A binder for this site on an MTH865-like family protein faces a mixed chemical problem: nonpolar side chains lie among acidic and basic ones, across helices, strands and loops. It has to cover greasy surface while accommodating the charges nearby.

Target: MTVRDDIHGQIVAGLKGAKFPINTPEELLAAFPAGADTTCRSGDLAVTAGEAGKLLTAADFPFKDAKQVADTIVDRAGL

Starting antibody Fv: VH: QVQLVQSGAEVRKPGASVKVSCKASGDNAKYSSISWVRQAPGQGLEWMGGIIMLLKKANYAQAFQGRVTITANESTSTAYMELSSLRSEDTAIYYCARKKGRRSAFAYWGAGTLVTVSS VL: DIQMTQSPSTLSASIGDRVTITCRASEGIDNELAWYQQKPGKAPKLLIYKASTLQSGAPSRFSGSGSGTDFTLTISSLQPDDFATYYCQQVWSLPYTFGGGTKLEIK

Modelled complex:
């Protein structure tokens, strides 16, 4: 499982119970189990949902599903 | 189209520090993770660490933890690697490298920066 | 950290030979293995990614195989341009470790 797949899978899993579409950054953070403090890890790399929000812009919303959120985050992180 | 342009060669005394830059250009340069790889004369390639540019979040190989600092200026798409407490064994070519899209391997490499540490 | 053991460290071969270089990972890395070619004074050049996918622009005489822990790079018919040092790298997990290299020399 690559770093990309590791982080991607954790984002999707973290949004398992979320209701889509997600229309705002605030809705997105609230959808994660620990909100902004929700942490994805791969080896020594750790990224919180709050940190990952720096990768998103208003134009990215709404998100239609968890895969779209994960794709956008990991692509913009260069993972 | 994608280029990684590195700063010029450096000469340092043991105990000093050196900072090497790597400017990424081309499509989506700001959406990169930049890795640093060194190669001592006649030796192999050694991955030192990397940085997620937009997050300025660095990660390091354990061998370099505490001596290397990797930073970024995302507005100029430039990564920096600073190595402190230099020893003669740190004489090497320092490369920056980047993945292509969702592919996991390093398709783009800078030309390298020679750092010479001599007394 | 995942250790990459590359063999042989030096290989002598003649133009036209079939050449095989091996790489072993200390733990499973699925197919997340890359091969690079490096000539003196130059940056490494990506040849193969995902263990077996040829990078755009790389000659078709290069092929890669393997999964899990055991990987090979094959040159089907060695050409003068192929005398270089070859490195494997795992890109499965941080830190992204390299093999020790194989220097391919003219016999």
């Amino acid at each position: 499982m690559t770093v990309r797949d590791d982080i991607h899978g954790q984002i999707v899993a973290g949004l398992k119970g979320a209701k889509f579409p997600i229309n705002t950054p605030e809705e997105l953070l609230a959808a994660f189990p620990a909100g902004a403090d929700t942490t994805c890890r791969s080896g020594d790399l750790a990224v919180t949902a709050g940190e990952a929000g720096k990768l998103l812009t208003a134009a990215d919303f709404p998100f239609k599903d968890a895969k779209q959120v994960a794709d956008t985050i990991v692509d913009r992180a260069g993972l | 189209q994608v280029q990684l342009v590195q700063s010029g060669a450096e000469v340092r005394k043991p105990g000093a520090s050196v900072k090497v830059s790597c400017k990424a250009s081309g499509d989506n340069a700001k959406y990169s993770s930049i890795s640093w790889v060194r190669q001592a004369p006649g030796q192999g390639l050694e991955w030192m660490g990397g940085i997620i540019m937009l997050l300025k979040k660095a990660n390091y190989a354990q061998a370099f933890q505490g001596r290397v600092t990797i930073t970024a200026n995302e507005s100029t798409s430039t990564a920096y690697m600073e190595l402190s407490s230099l020893r003669s064994e740190d004489t090497a070519i320092y490369y920056c490298a980047r993945k292509k899209g969702r592919r996991s391997a390093f398709a783009y490499w800078g030309a390298g920066t020679l750092v010479t540490v001599s007394s | 950290d995942i250790q990459m053991t590359q063999s042989p460290s030096t290989l002598s071969a003649s133009i036209g030979d079939r050449v095989t270089i091996t790489c072993r990972a200390s733990e499973g890395i699925d197919n997340e293995l890359a091969w690079y070619q490096q000539k003196p004074g130059k940056a490494p050049k990506l040849l193969i990614y995902k263990a077996s996918t040829l990078q755009s622009g790389a000659p078709s005489r290069f092929s890669g195989s393997g999964s899990g822990t055991d990987f090979t790079l094959t040159i089907s018919s060695l050409q003068p341009d192929d005398f270089a040092t070859y490195y494997c790298q795992q890109v499965w997990s941080l830190p992204y470790t390299f093999g020790g290299g194989t220097k391919l020399e003219i016999k």

Every structure and binding outcome here is computed, and none is measured. Antibody residues are labelled VH or VL and numbered sequentially along each chain. Each mutant is compared with the parent, the best design up to that point.

## Mutant 1

Q: VH Ile52, in CDR-H2, packs against target Leu45 and Ala77. Is VH Ile52→Gln predicted to enhance affinity, reduce it or leave it alone?

A: Reduce it sharply, with no reliable binding pose predicted. A polar amide probably makes a poor partner for these two nonpolar side chains.

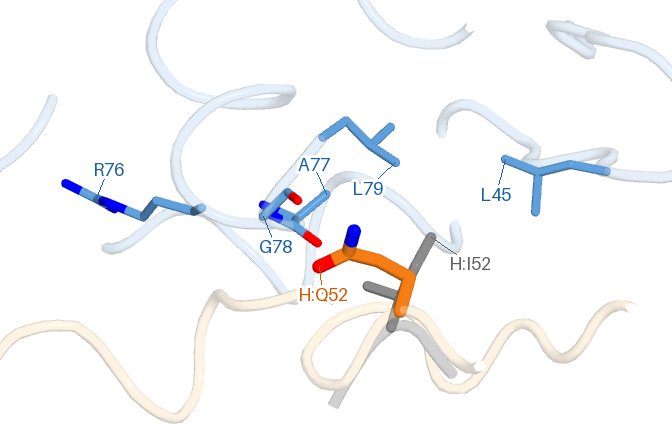
VH Ile52→Gln is overlaid on the parent's pose near target Leu45 and Ala77, with the old side chain gray, the new one orange and target residues blue. Here and below, any dashes link polar atoms that lie close in one sampled model; a bond that most other predictions lack is treated as absent in the text.

## Mutant 2

Q: VH Leu55, also in CDR-H2, rests on target Val47, Lys54 and Leu55. Would ordering VH Leu55→Met be expected to give me a better binder?

A: No, a worse one is predicted. Methionine keeps target Val47 and Leu55 but trades Lys54 for Glu51. VH Ser33 also loses its hydrogen bond to the target's Ala77 backbone and packs against Gly78. The longer, unbranched side chain may shift how the antibody sits.

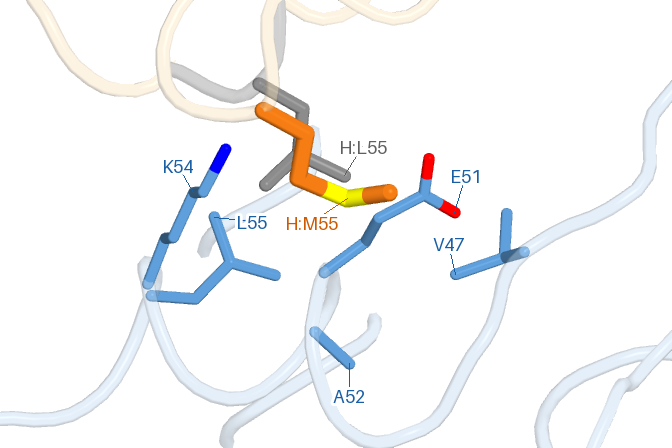
VH Leu55→Met is shown with target Val47, Glu51, Lys54 and Leu55.

## Mutant 3

Q: VH Lys57, in CDR-H2, forms a salt bridge with target Glu51 and a hydrogen bond to the Ala46 backbone. Would VH Lys57→Ile hurt the modelled grip?

A: Yes, binding is predicted to weaken. Isoleucine packs against target Val47 and Glu51 but can form neither polar bond, and the packing apparently does not compensate.

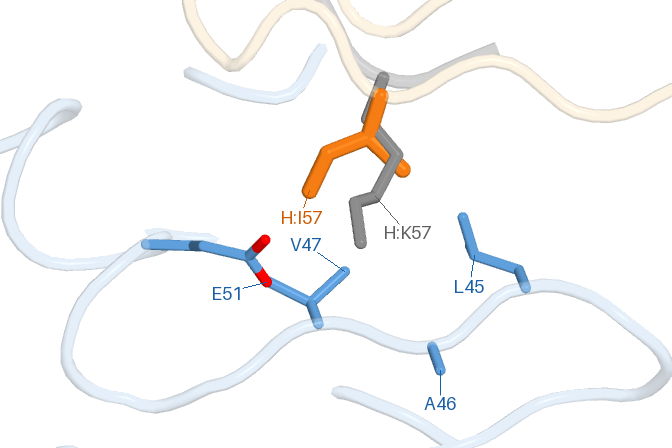
VH Lys57→Ile is shown with target Ala46, Val47 and Glu51.

## Mutant 4

Q: The parent's VH Lys57 still links target Ala46 and Glu51. Does VH Lys57→His show enhanced predicted affinity?

A: No, it is greatly diminished, and the prediction finds no dependable pose. Histidine is polar but shorter and mostly neutral, so it probably lacks the reach and charge to serve both partners.

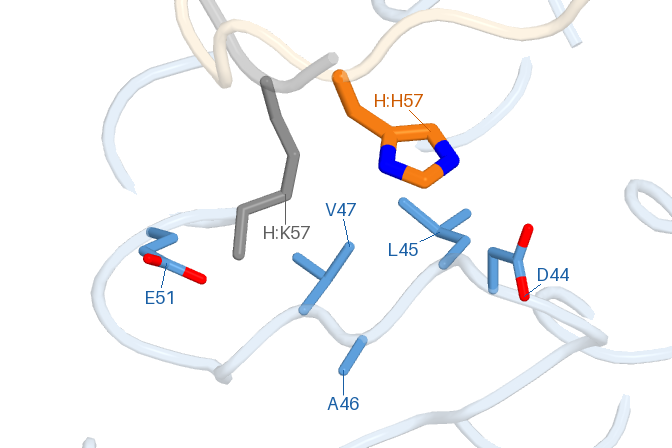
VH Lys57→His is shown with target Ala46, Val47 and Glu51.

## Mutant 5

Q: VH Leu55 lies against target Val47, Lys54 and Leu55. Is the antibody predicted to bind better with VH Leu55→Tyr?

A: No, far worse, and its modelled placement becomes uncertain. A large ring may not fit between this strand and helix. Together with methionine, this suggests that shape matters as well as hydrophobicity.

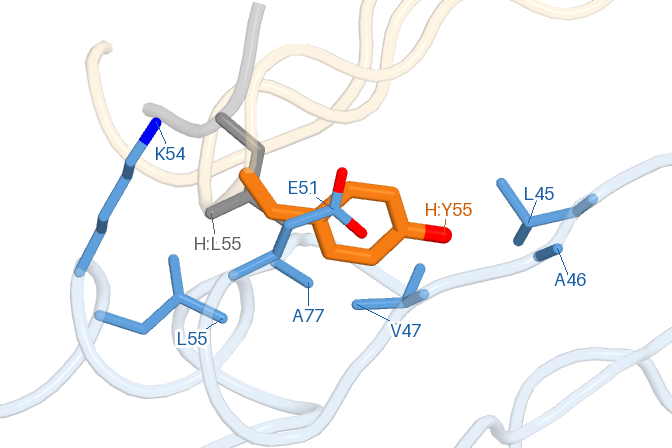
VH Leu55→Tyr is overlaid on the parent's pose near target Val47, Lys54 and Leu55.

## Mutant 6

Q: VH Arg102, in CDR-H3, forms a salt bridge with target Asp75 and packs against Arg4, despite their like charges. True or false: VH Arg102→Tyr lowers predicted affinity.

A: True, it binds much less well in the prediction, with no trustworthy pose. Tyrosine removes the charge and adds a rigid ring, and either could be responsible.

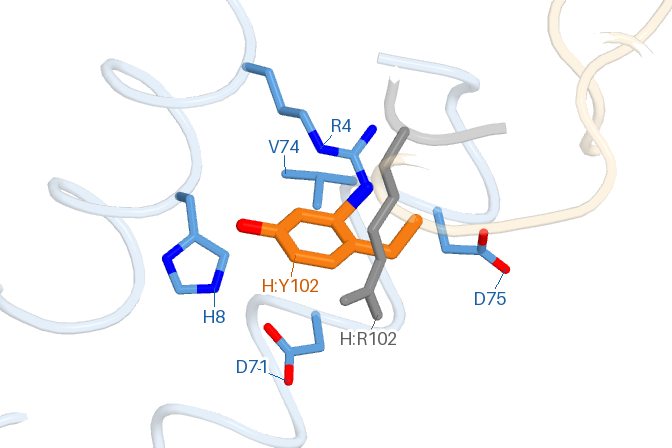
VH Arg102→Tyr is shown with target Arg4, Asp71 and Asp75.

## Mutant 7

Q: VH Arg102 again starts out touching target Arg4 and Asp75. Would you categorise VH Arg102→Lys as affinity-enhancing, reducing or neutral in the prediction?

A: Neutral, as computed. Lysine still packs against target Arg4, with the same like-charge pairing, but makes no salt bridge to Asp75. That bridge therefore seems dispensable, and a long, flexible, positive side chain may be enough. The parent keeps arginine.

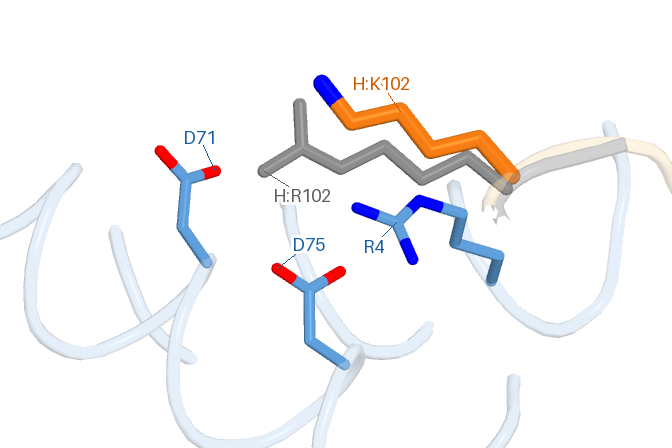
VH Arg102→Lys is shown with target Arg4, Asp71 and Asp75.

## Mutant 8

Q: VH Ser104, in CDR-H3, has no stable contact with the target. Should I expect a better binder if I order VH Ser104→Pro?

A: Yes, a better binder is predicted, and this mutant becomes the parent. Proline makes no lasting contact either, so contacts do not explain the gain. Its ring restricts the backbone and might hold the loop in a useful shape.

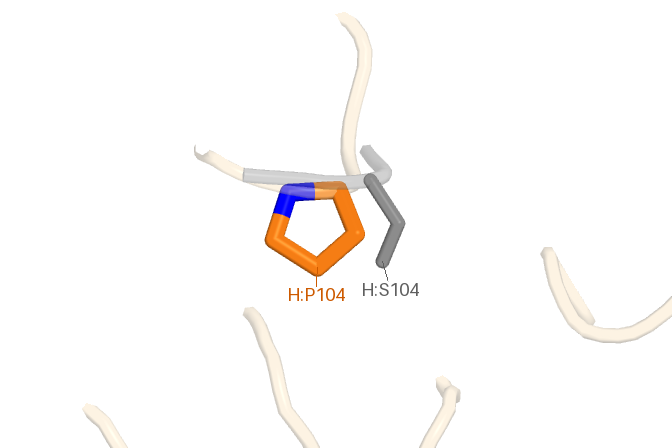
VH Ser104→Pro is shown with no target residue close enough to draw.

## Mutant 9

Q: VL Glu32, in CDR-L1, packs against target Thr2. Would VL Glu32→Val hurt the predicted grip?

A: No, binding should hold steady, and the parent stays. Valine also touches target Thr2, suggesting that this contact needs no charge. VL Trp92 picks up Thr2 too, while VH Lys99 loses a hydrogen bond to the target's Leu79 backbone.

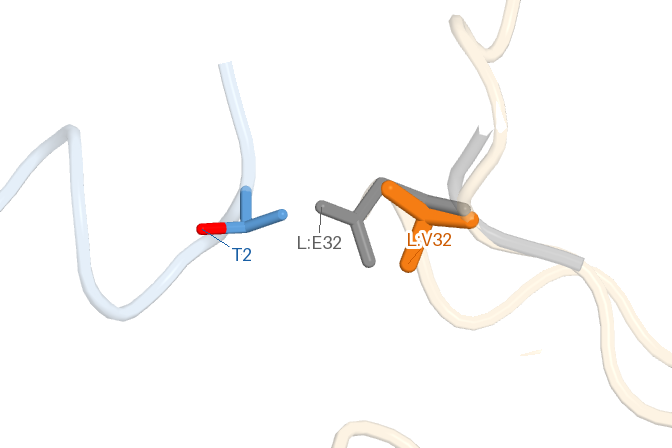
VL Glu32→Val is shown with target Thr2.

## Mutant 10

Q: VH Lys100, in CDR-H3, makes no consistent target contact. Is affinity computed to be enhanced by VH Lys100→Arg?

A: No, predicted affinity is comparable, so lysine stays. Arginine preserves the charge and likewise finds no regular partner, which probably leaves the interface undisturbed.

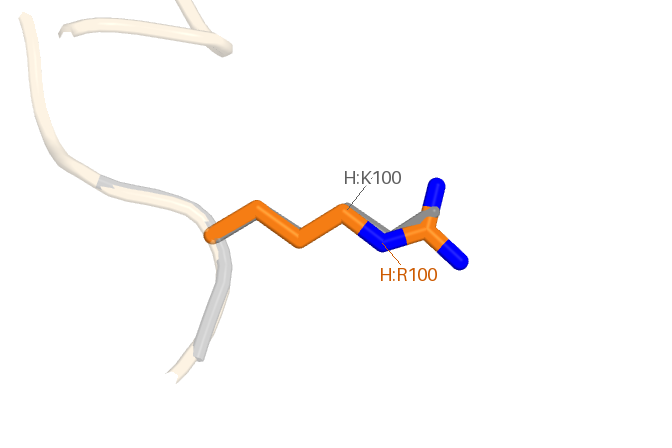
VH Lys100→Arg is shown without target residues, as none is near enough.

## Mutant 11

Q: VH Asn28, in CDR-H1, has no lasting contact with the target. Does the modelled antibody bind better with VH Asn28→Asp?

A: No, about the same is predicted, and the edit is dropped. Aspartate also stays off the target, so its charge probably matters little. Elsewhere, VH Lys57 gains packing against target Leu45.

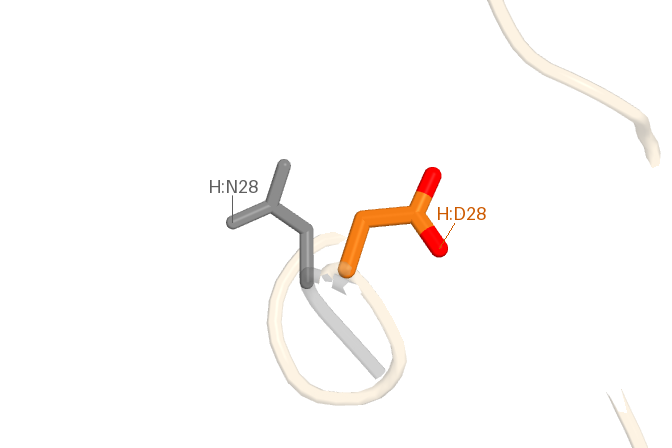
VH Asn28→Asp is shown with no target residue within drawing range.

## Mutant 12

Q: VH Lys56 sits between two contacting CDR-H2 residues but does not reliably touch the target. True or false: with VH Lys56→Gly, predicted binding falls below the parent's.

A: False; it is predicted to bind better, and the edit is carried forward. Glycine adds no contact to account for this. It tolerates unusual backbone angles, which might ease the turn that presents VH Leu55 and Lys57.

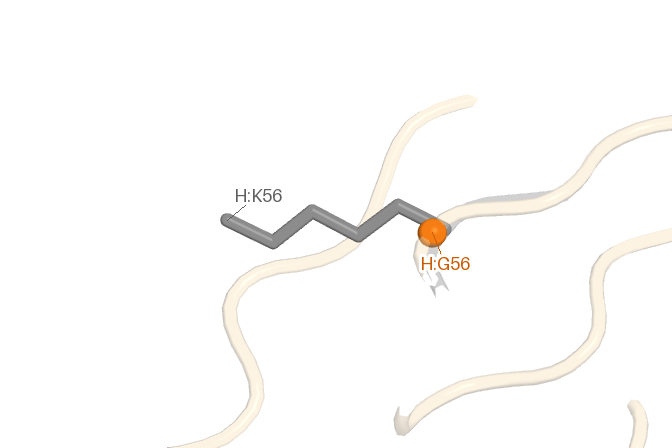
VH Lys56→Gly is shown with no target residue nearby to draw.

## Mutant 13

Q: VL Tyr96, in CDR-L3, packs against target Val3. How would you categorise the predicted effect of VL Tyr96→Thr on affinity?

A: Enhancing, as computed, making this the new parent. Threonine has no stable target contact, but VH Asn59 now packs against target Asp44 and Leu45. VH Leu55 loses target Val47, and VL Glu32 comes near the like-charged target Asp5. Removing the ring may let the antibody settle into a better overall position.

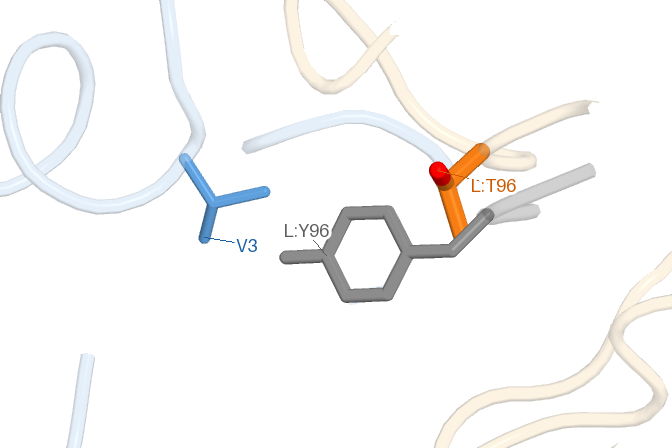
VL Tyr96→Thr is shown with target Val3.

## Mutant 14

Q: VH Ser32, in CDR-H1, just grazes target Arg76, Ala77 and Gly78. Would ordering VH Ser32→Glu get me a better predicted binder?

A: No, a worse one is expected. Glutamate only brushes target Ala77 and Gly78 and forms no salt bridge with Arg76. Although VH Tyr60 gains a backbone hydrogen bond to target Asp44, placing an unpaired charge beside the end of the target's helix may cost more.

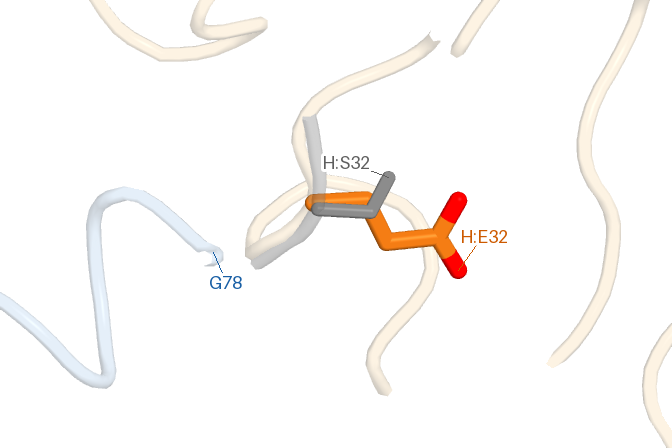
VH Ser32→Glu is shown with target Gly78.

## Mutant 15

Q: In the current parent, VH Leu55 contacts target Lys54 and Leu55. Would VH Leu55→Ile hurt the computed grip?

A: No, binding is expected to hold steady, and leucine stays. Isoleucine keeps both contacts. Unlike methionine and tyrosine, tried on an earlier parent, it is compact and branched like leucine, which probably preserves the fit.

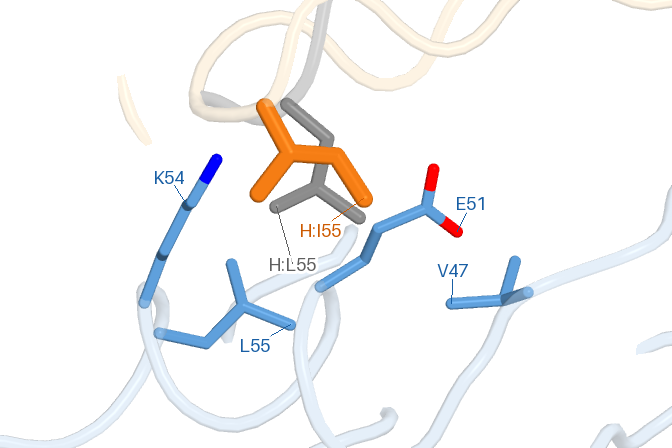
VH Leu55→Ile is shown with target Val47, Glu51, Lys54 and Leu55.

## Mutant 16

Q: VH Tyr31, in CDR-H1, packs against target Arg76. Does VH Tyr31→Leu show enhanced modelled affinity over the parent?

A: No, predicted affinity is diminished, so tyrosine stays. Leucine has no persistent target contact. An aromatic ring offers arginine a broad, electron-rich face, which leucine probably cannot replace.

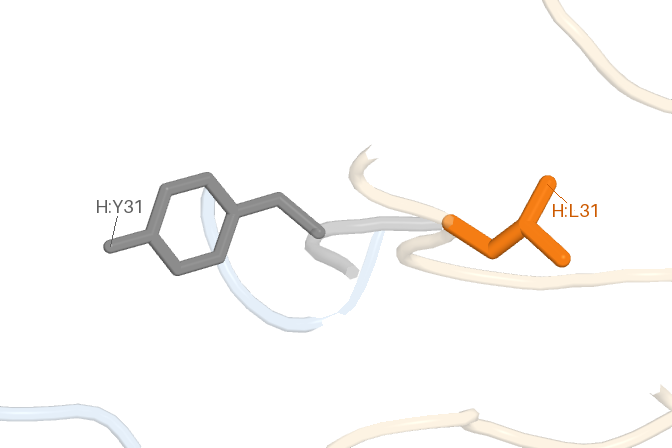
VH Tyr31→Leu is shown with the parent overlaid on the mutant's pose and no target residue close enough to draw.

## What this target wants

The best design carries VH Lys56→Gly + VH Ser104→Pro + VL Tyr96→Thr. It is predicted to bind far better than the starting antibody, with a confidently modelled interface, although none of the three new residues makes a stable target contact.

Final design: VH: QVQLVQSGAEVRKPGASVKVSCKASGDNAKYSSISWVRQAPGQGLEWMGGIIMLLGKANYAQAFQGRVTITANESTSTAYMELSSLRSEDTAIYYCARKKGRRPAFAYWGAGTLVTVSS VL: DIQMTQSPSTLSASIGDRVTITCRASEGIDNELAWYQQKPGKAPKLLIYKASTLQSGAPSRFSGSGSGTDFTLTISSLQPDDFATYYCQQVWSLPTTFGGGTKLEIK

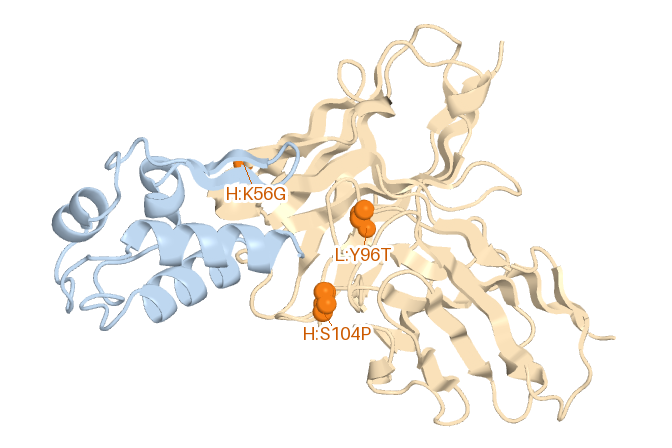
The final complex shows the target in pale blue, the binder in pale orange and the side chains changed from the start as orange spheres.

The predictions favor an interface anchored by CDR-H2. Compact, branched, nonpolar side chains suit it: VH Ile52 against target Leu45, Ala77 and Leu79, and leucine or isoleucine at VH 55 against target Lys54 and Leu55. VH Lys57 supplies the reach and charge for target Glu51 and the Ala46 backbone. Beyond that loop, they favor tyrosine at VH 31 against target Arg76, and arginine or lysine at VH 102 beside target Arg4 and Asp75.

Other modelled contacts go untested by edits. VH Ser33 and Lys99 hydrogen-bond to the target backbone at Ala77 and Leu79, VH Leu54 touches target Leu55, and VH Asn59 meets target Asp44 and Leu45. VL Trp92 and Leu94 cover target Met1 and Val3.

The predictions argue against glutamine at VH 52, methionine or tyrosine at VH 55, isoleucine or histidine at VH 57, tyrosine at VH 102, glutamate at VH 32 and leucine at VH 31. They favor keeping the main contacts and adjusting the residues around them, with glycine at VH 56, proline at VH 104 and the smaller threonine at VL 96.